User: The target is a bacterial Hpt domain-containing protein, with this sequence: MSEEKIVVHIDIDLEDLIPGFLDNRQKDIRNLESALQENDFETLRSIGHNLKGVGGGYGFSGITEMGAEIEKGAKASDPESVSDNVKKLSHYLSSVEIIYDEV

The starting nanobody, numbered sequentially along its chain, is: QVQLVESGGGSAQPGGSLRLSCAVSGSGILILRVGWFRQAPGKQRELVARISRRGDKTNYADSVKGRFTISRDNGWNTVYLQSNSLKPEDSAVYYCNVLLENRATDRVGEYWGQGTQVTVSS

Structure prediction before any mutation:
Amino acid sequence: MSEEKIVVHIDIDLEDLIPGFLDNRQKDIRNLESALQENDFETLRSIGHNLKGVGGGYGFSGITEMGAEIEKGAKASDPESVSDNVKKLSHYLSSVEIIYDEV
Amino acid sequence: QVQLVESGGGSAQPGGSLRLSCAVSGSGILILRVGWFRQAPGKQRELVARISRRGDKTNYADSVKGRFTISRDNGWNTVYLQSNSLKPEDSAVYYCNVLLENRATDRVGEYWGQGTQVTVSS
Repeated sequence: MSEEKIVVHIDIDLEDLIPGFLDNRQKDIRNLESALQENDFETLRSIGHNLKGVGGGYGFSGITEMGAEIEKGAKASDPESVSDNVKKLSHYLSSVEIIYDEV
Repeated sequence: QVQLVESGGGSAQPGGSLRLSCAVSGSGILILRVGWFRQAPGKQRELVARISRRGDKTNYADSVKGRFTISRDNGWNTVYLQSNSLKPEDSAVYYCNVLLENRATDRVGEYWGQGTQVTVSS
């Protein structure tokens, strides 16, 4: 089993919100996959844009980066680029190990 | 629509007190981070005080410890900074900073107040 973990440092004050935050990211992946099937690039762009904001707000820089790439691919009408980054996001979420710190 | 309304700034004599308030309004908001910052002319904006989302932990800049107290009224999303024993070095524009999430839309935004001037005479 690959147990490569992606370590993320998150403000301990947010700890009780993190389960819901991660659940919402799984919903985002499902919505991105559905929008890809329909070639709905505006929906892909909108979700990518929101991922940038919510990633930055909670301190998940990886989510911010992949959201930016999804938004970029959507603006370019490039479904393969979007699909690749959705897969990266899904892997990221399954691989994160969160360390809570006071900031 | 999210709005921050700051109040309580003004002029004080050395040793005096001011109470700053920041009222955060908007429907369905969840505050993720809140604090007070200040910026004196020619200086970088610096953290003054932070209070945890749940209100049970505080953090202060060394320069204000023992003199300033941050508090929060969770029922009305209002953050206070009680600024006692003021010094000329405390003169700055004070900013409320709030990071919040709209619970209905899952959108996160960072908000700054317009700033309120605190002037302590020398």

Advisor: Every structure and outcome here comes from computational prediction, with nothing measured in an experiment.

User: What does D106Q do in the nanobody's CDR3?

Advisor: Computed binding stays about level, so the starting design remains the running best. Asp106 forms a salt bridge with the target's Arg25 but sits near its like-charged Asp28. Gln106 hydrogen-bonds to the target's Asn24 and Arg25 and rests against Val54. Losing both an attraction and a repulsion may roughly cancel out.

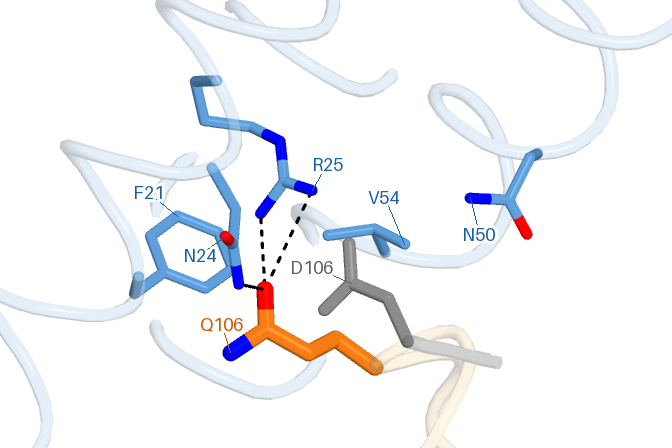
D106Q is shown near the target's Asn24, Arg25 and Val54, with the old side chain gray, the new one orange and target residues blue. These views use one predicted model apiece and draw its polar contacts as dashes; some don't hold up in repeat predictions, and the text doesn't count them.

User: What about R50V in CDR2 together with D106W?

Advisor: Computed binding goes down sharply. The variant cannot be placed reliably on the target, so its contacts are unknown. Originally, Arg50 hydrogen-bonds to the backbone of the target's Val103, and Asp106 pairs with its Arg25. Tryptophan may be too bulky there, but the mutations are not tested apart.

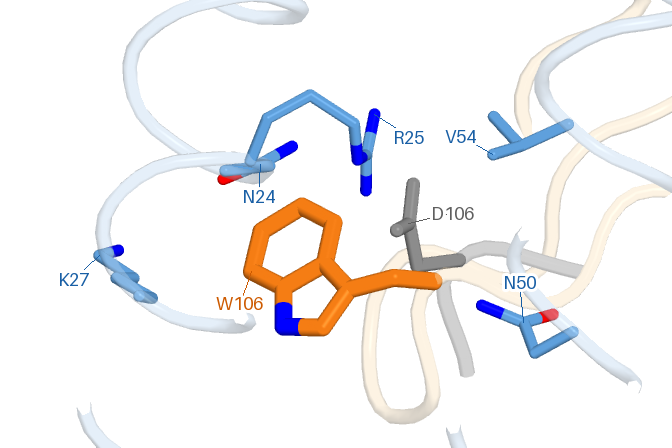
D106W is shown with the target's Asn24, Arg25 and Asn50.

User: And R50Y with L99H in CDR3?

Advisor: This pair also sends computed binding far down, with no dependable binding mode. It replaces the arginine that reaches the target's Val103 and the leucine lying against its Gly57. Either ring could fit poorly.

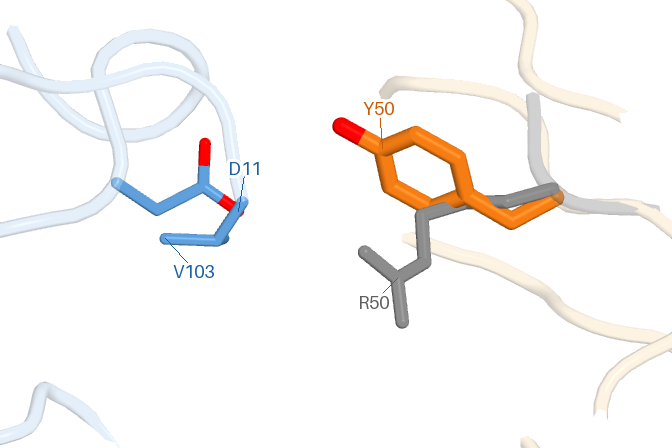
R50Y is overlaid on the earlier design's pose, beside the target's Asp11 and Val103.

User: How does L32R in CDR1 fare?

Advisor: Computed binding goes up, making this the running best. Leu32 lay against the target's Tyr58. In a shifted pose, Arg32 forms a salt bridge with the target's Asp16, hydrogen-bonds to the Asp13 backbone and touches Leu17. The nanobody's Arg33 also gains salt bridges to the target's Asp11 and Asp13, though its Arg53 loses hydrogen bonds to Asp13. Positive charge plausibly suits this acidic stretch.

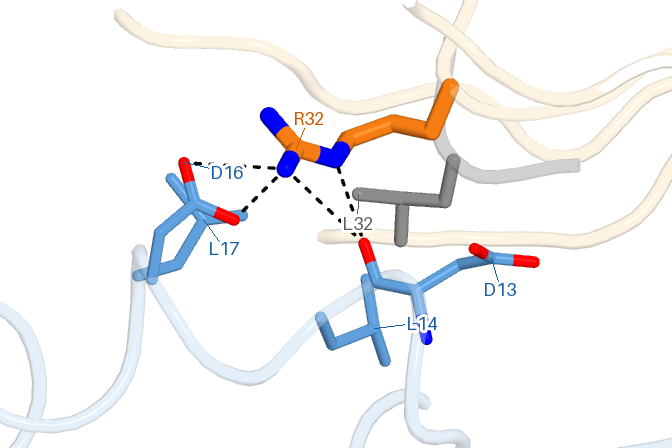
L32R is shown with the target's Asp13, Asp16 and Leu17, the old binder overlaid on the new pose.

User: What if R50V is combined with E101F in CDR3?

Advisor: Up goes computed binding, and both mutations join L32R in the running best. Val50 trades arginine's hydrogen bond for nonpolar contact with the target's Val103. Phe101 meets the target's Leu17 as Glu101 did, and a hydrophobic ring is probably a better partner for leucine. Neither mutation can be credited alone, but Val50 is evidently tolerable in this setting.

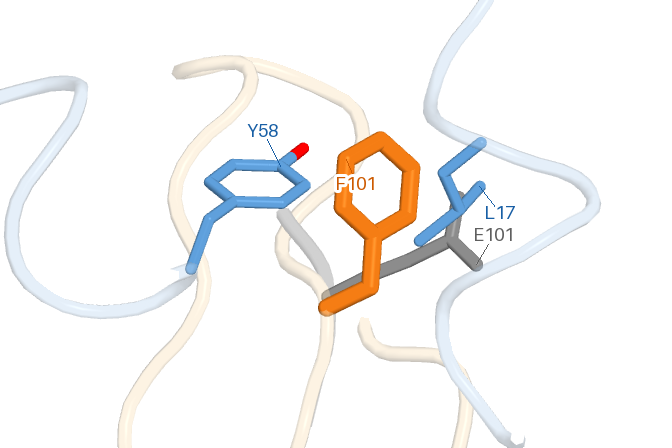
E101F is shown with the target's Leu17 and Tyr58.

User: What happens with V50F?

Advisor: It takes computed binding down, so Val50 stays. Both side chains rest on the target's Val103, and the contacts do not explain the difference. The larger ring may simply fit less comfortably.

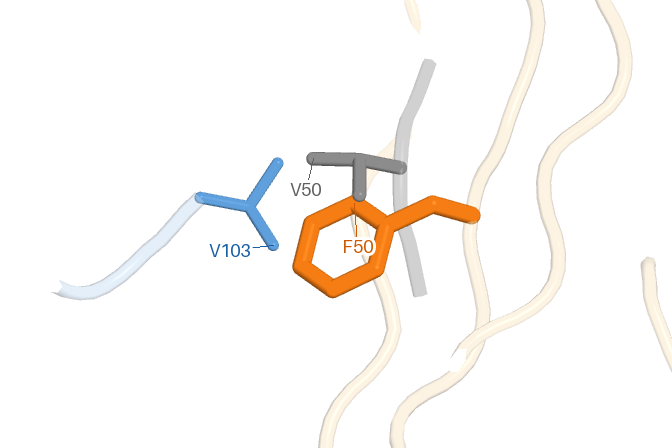
V50F is shown beside the target's Val103.

User: How about S52N in CDR2 with V108Y in CDR3?

Advisor: Computed binding goes down steeply, and no trustworthy pose emerges. Ser52 only grazes the target's Asp13 and Val103, whereas Val108 nestles among its Leu14, Gly57 and Tyr58. Tyrosine could crowd that spot, although Asn52 may contribute too.

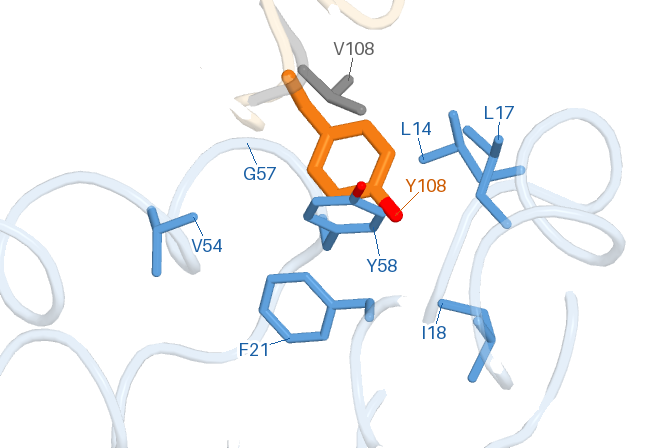
V108Y is overlaid on the earlier design's pose, among the target's Leu14, Gly57 and Tyr58.

User: And F101I with R107L, both in CDR3?

Advisor: Together they drive computed binding far down. Ile101 only brushes the target's Leu17, which Phe101 sat against. Leu107 keeps arginine's contact with the target's Gly53 and Val54 but cannot hydrogen-bond to Asn50. The pose also shifts, and the nanobody's Arg32 leaves the target's Asp16 for Asp11. Either mutation could be responsible.

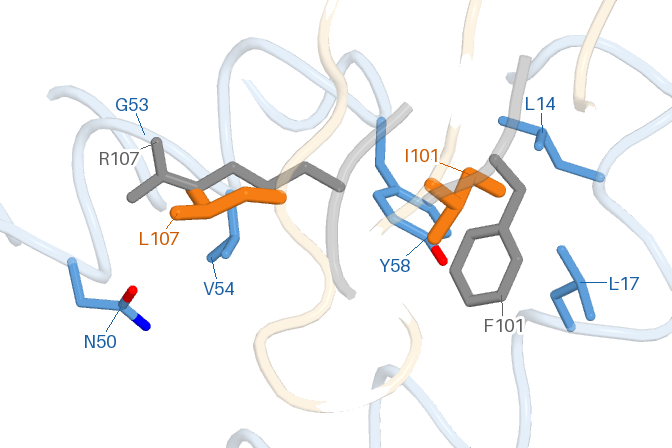
F101I and R107L are shown with the target's Leu17, Asn50, Gly53 and Val54.

User: What do L99I and T105Q do in that same loop?

Advisor: Computed binding goes down a long way, leaving no credible placement to inspect. In the running best, Leu99 lies against the target's Asp11 and Leu14, while Thr105 scarcely reaches its Val54. Isoleucine branches nearer the backbone, which might disturb the fit, but its effect is not isolated.

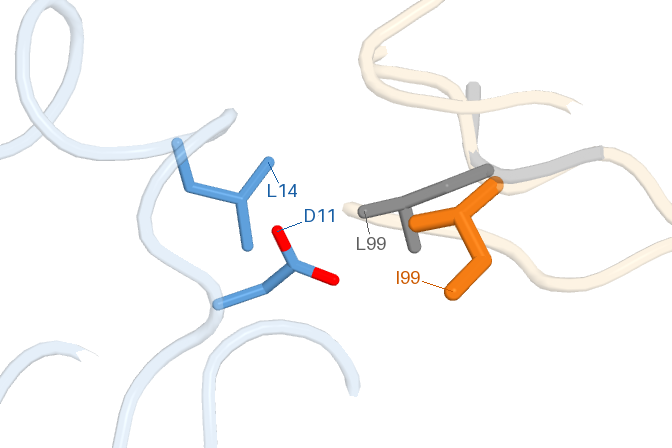
L99I is overlaid on the earlier design's pose, near the target's Asp11 and Leu14.

User: What about R53K in CDR2 with L99F?

Advisor: The variant brings computed binding down heavily. Lys53 preserves arginine's contacts, including the salt bridge to the target's Asp16. Phe99 still touches the target's Leu14 but no longer Asp11, and the nanobody's Arg33 stops resting against the target's Asp13. These modest changes do not readily explain so large a drop.

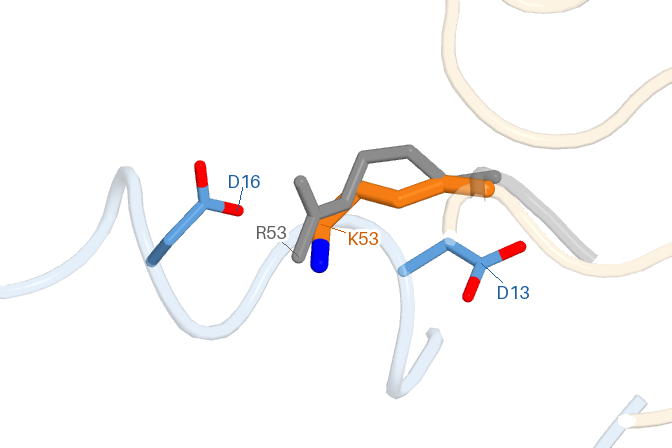
R53K is shown with the target's Asp13 and Asp16.

User: And S52V with R53G?

Advisor: Again computed binding goes far down. Val52 makes firmer contact with the target's Asp13 than serine did, but Gly53 gives up arginine's hold on Asp13 and Asp16. The pose moves, and the nanobody's Lys57 loses its salt bridge to the target's Glu102. Removing positive charge and loosening the loop may both cost something, though valine's part is unknown.

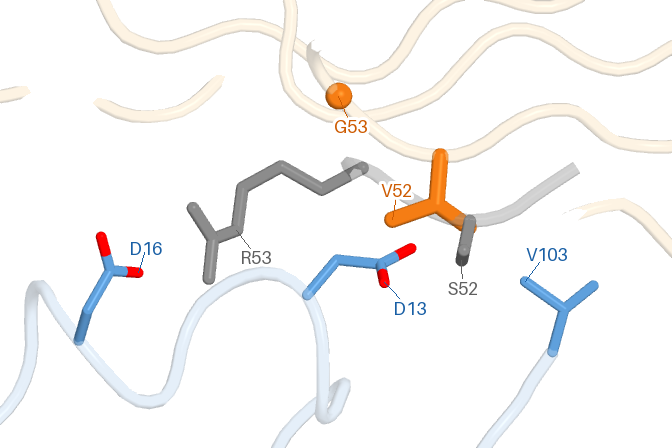
S52V and R53G are shown with the target's Asp13, Asp16 and Val103.

User: How does R107K do alone?

Advisor: Computed binding goes down sharply, and the complex can no longer be modelled with confidence. Arg107 hydrogen-bonds to the target's Asn50 and lies across its Gly53 and Val54. Lysine keeps the charge, so arginine's reach and flat, hydrogen-bonding tip are probably what matter.

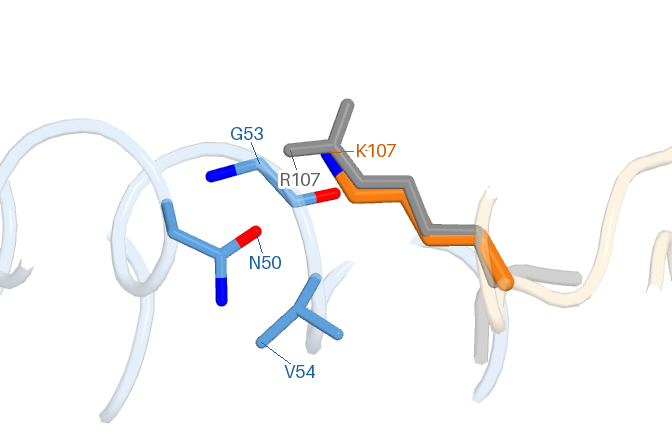
R107K is overlaid on the earlier design's pose, beside the target's Asn50, Gly53 and Val54.

User: What comes of R32L with S52R?

Advisor: Computed binding goes up, and this becomes the running best, retaining Val50 and Phe101. The restored Leu32 makes only glancing contact and gives up the salt bridge to the target's Asp16. Arg52, reaching much further than serine, forms a salt bridge with the target's Asp13 and hydrogen-bonds to the Val103 backbone. The nanobody's Arg54 gains the target's Ile12 and Glu15, while its Val50 and Arg53 lose contacts. Arginine may be better placed at 52 than at 32, although the mutations are only seen together.

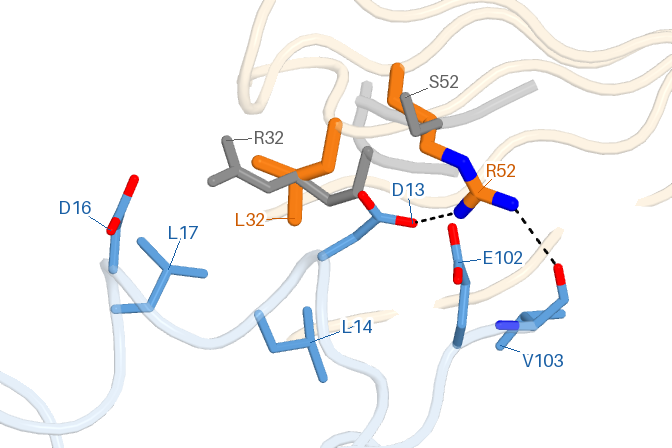
R32L and S52R are shown with the target's Asp13, Asp16, Leu17 and Val103.

User: What does D56G do in CDR2?

Advisor: With it, computed binding goes down. Neither Asp56 nor Gly56 touches the target consistently, so direct contacts offer no explanation. The nanobody's Asp106 does lose a backbone hydrogen bond to the target's Tyr58, and glycine's flexibility might have an indirect effect.

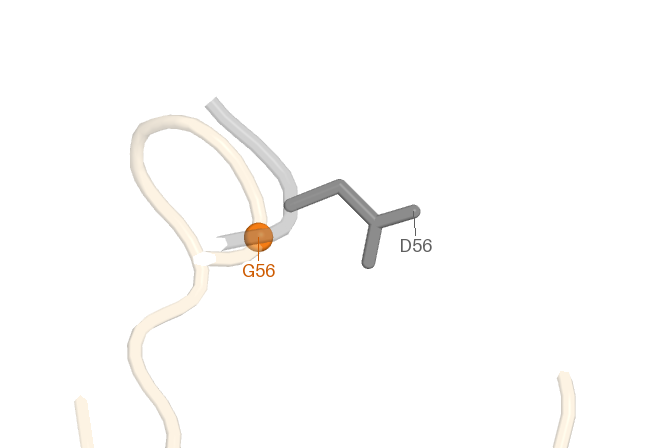
D56G is shown, with no target residue close enough to be drawn.

User: And L32N with R33K in CDR1?

Advisor: These push computed binding far down. Asn32 is as marginal at the interface as leucine, and Lys33 keeps arginine's salt bridges to the target's Asp11 and Asp13. The bond from the nanobody's Asp106 backbone to the target's Tyr58 disappears, but the contacts otherwise leave the size of the loss unexplained.

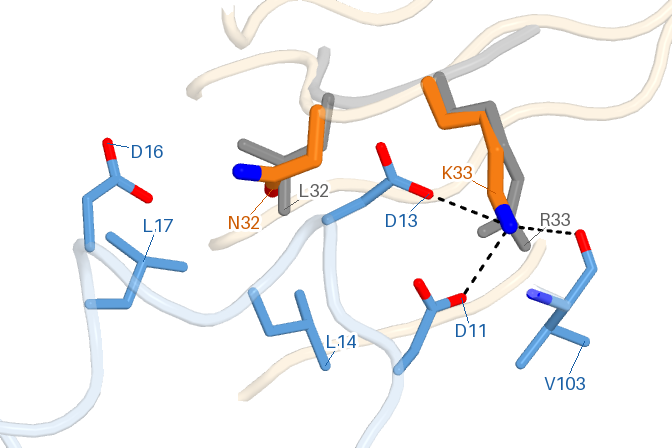
L32N and R33K are shown with the target's Asp11, Asp13 and Leu17.

User: What if L32N is paired with D106N?

Advisor: Computed binding goes down, though less steeply. Asn32 now rests on the target's Asp13. Asp106 engaged the target's Asn24, Arg25 and Tyr58, whereas Asn106 merely skims Tyr58. The nanobody's Arg52 also loses its bond to the target's Val103. Losing the polar links at 106 may matter more than the charge itself, since glutamine kept hydrogen bonds there and was tolerated earlier. Asn32 could share the blame.

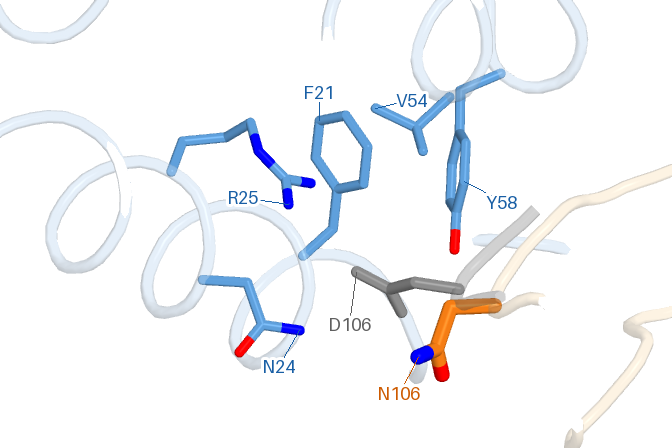
D106N is shown with the target's Asn24, Arg25 and Tyr58.

User: How about L99Q with R107L?

Advisor: That variant sends computed binding far down. Gln99 exchanges leucine's contact with the target's Leu14 for a hydrogen bond to Asp11. Leu107 still touches the target's Val54 but loses Asn50 and Gly53. This fits a need for arginine at 107, though a polar residue at 99 may hurt as well.

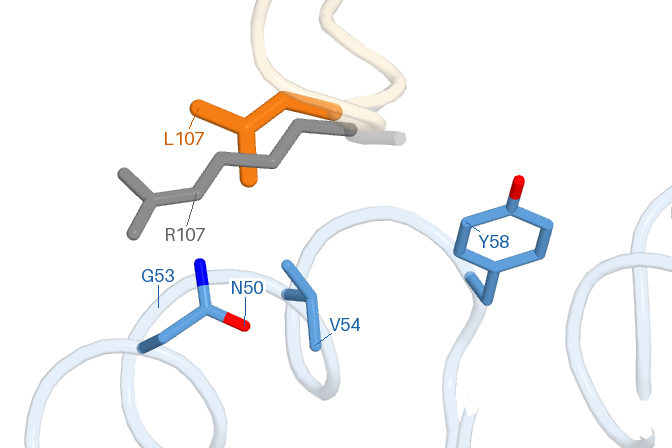
R107L is shown with the target's Asn50, Gly53 and Val54.

User: Which design is best overall?

Advisor: It is the one carrying R50V, S52R and E101F, with Leu32 restored. Its predicted binding is far better than the starting design's, and its interface is modelled with confidence.

Its sequence is: QVQLVESGGGSAQPGGSLRLSCAVSGSGILILRVGWFRQAPGKQRELVAVIRRRGDKTNYADSVKGRFTISRDNGWNTVYLQSNSLKPEDSAVYYCNVLLFNRATDRVGEYWGQGTQVTVSS

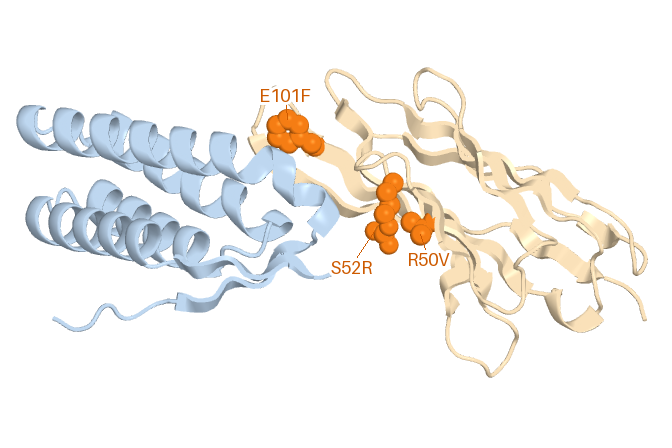
The whole final complex is shown with the target pale blue, the binder pale orange and side chains that differ from the start as orange spheres.

User: So what does this target want from a binder?

Advisor: The predictions favor positive side chains facing its acidic residues. The nanobody's Arg33 pairs with the target's Asp11 and Asp13, Arg52 with Asp13, Arg54 with Glu15, and Lys57 with Glu102.

They also favor hydrophobic CDR3 residues, with the nanobody's Leu99, Phe101 and Val108 covering the target's Leu14, Leu17 and Tyr58. Beside these, the nanobody's Asp106 supplies polar links to the target's Asn24 and Arg25, and its Arg107 reaches the target's Asn50 while lying over Gly53 and Val54.

The clearest things to avoid, each computed to weaken binding alone, are lysine at nanobody position 107, phenylalanine in place of Val50, and glycine at 56. Replacing Arg33, Arg53 or Leu99, or enlarging Val108, also looks risky, but that evidence comes only from paired mutations.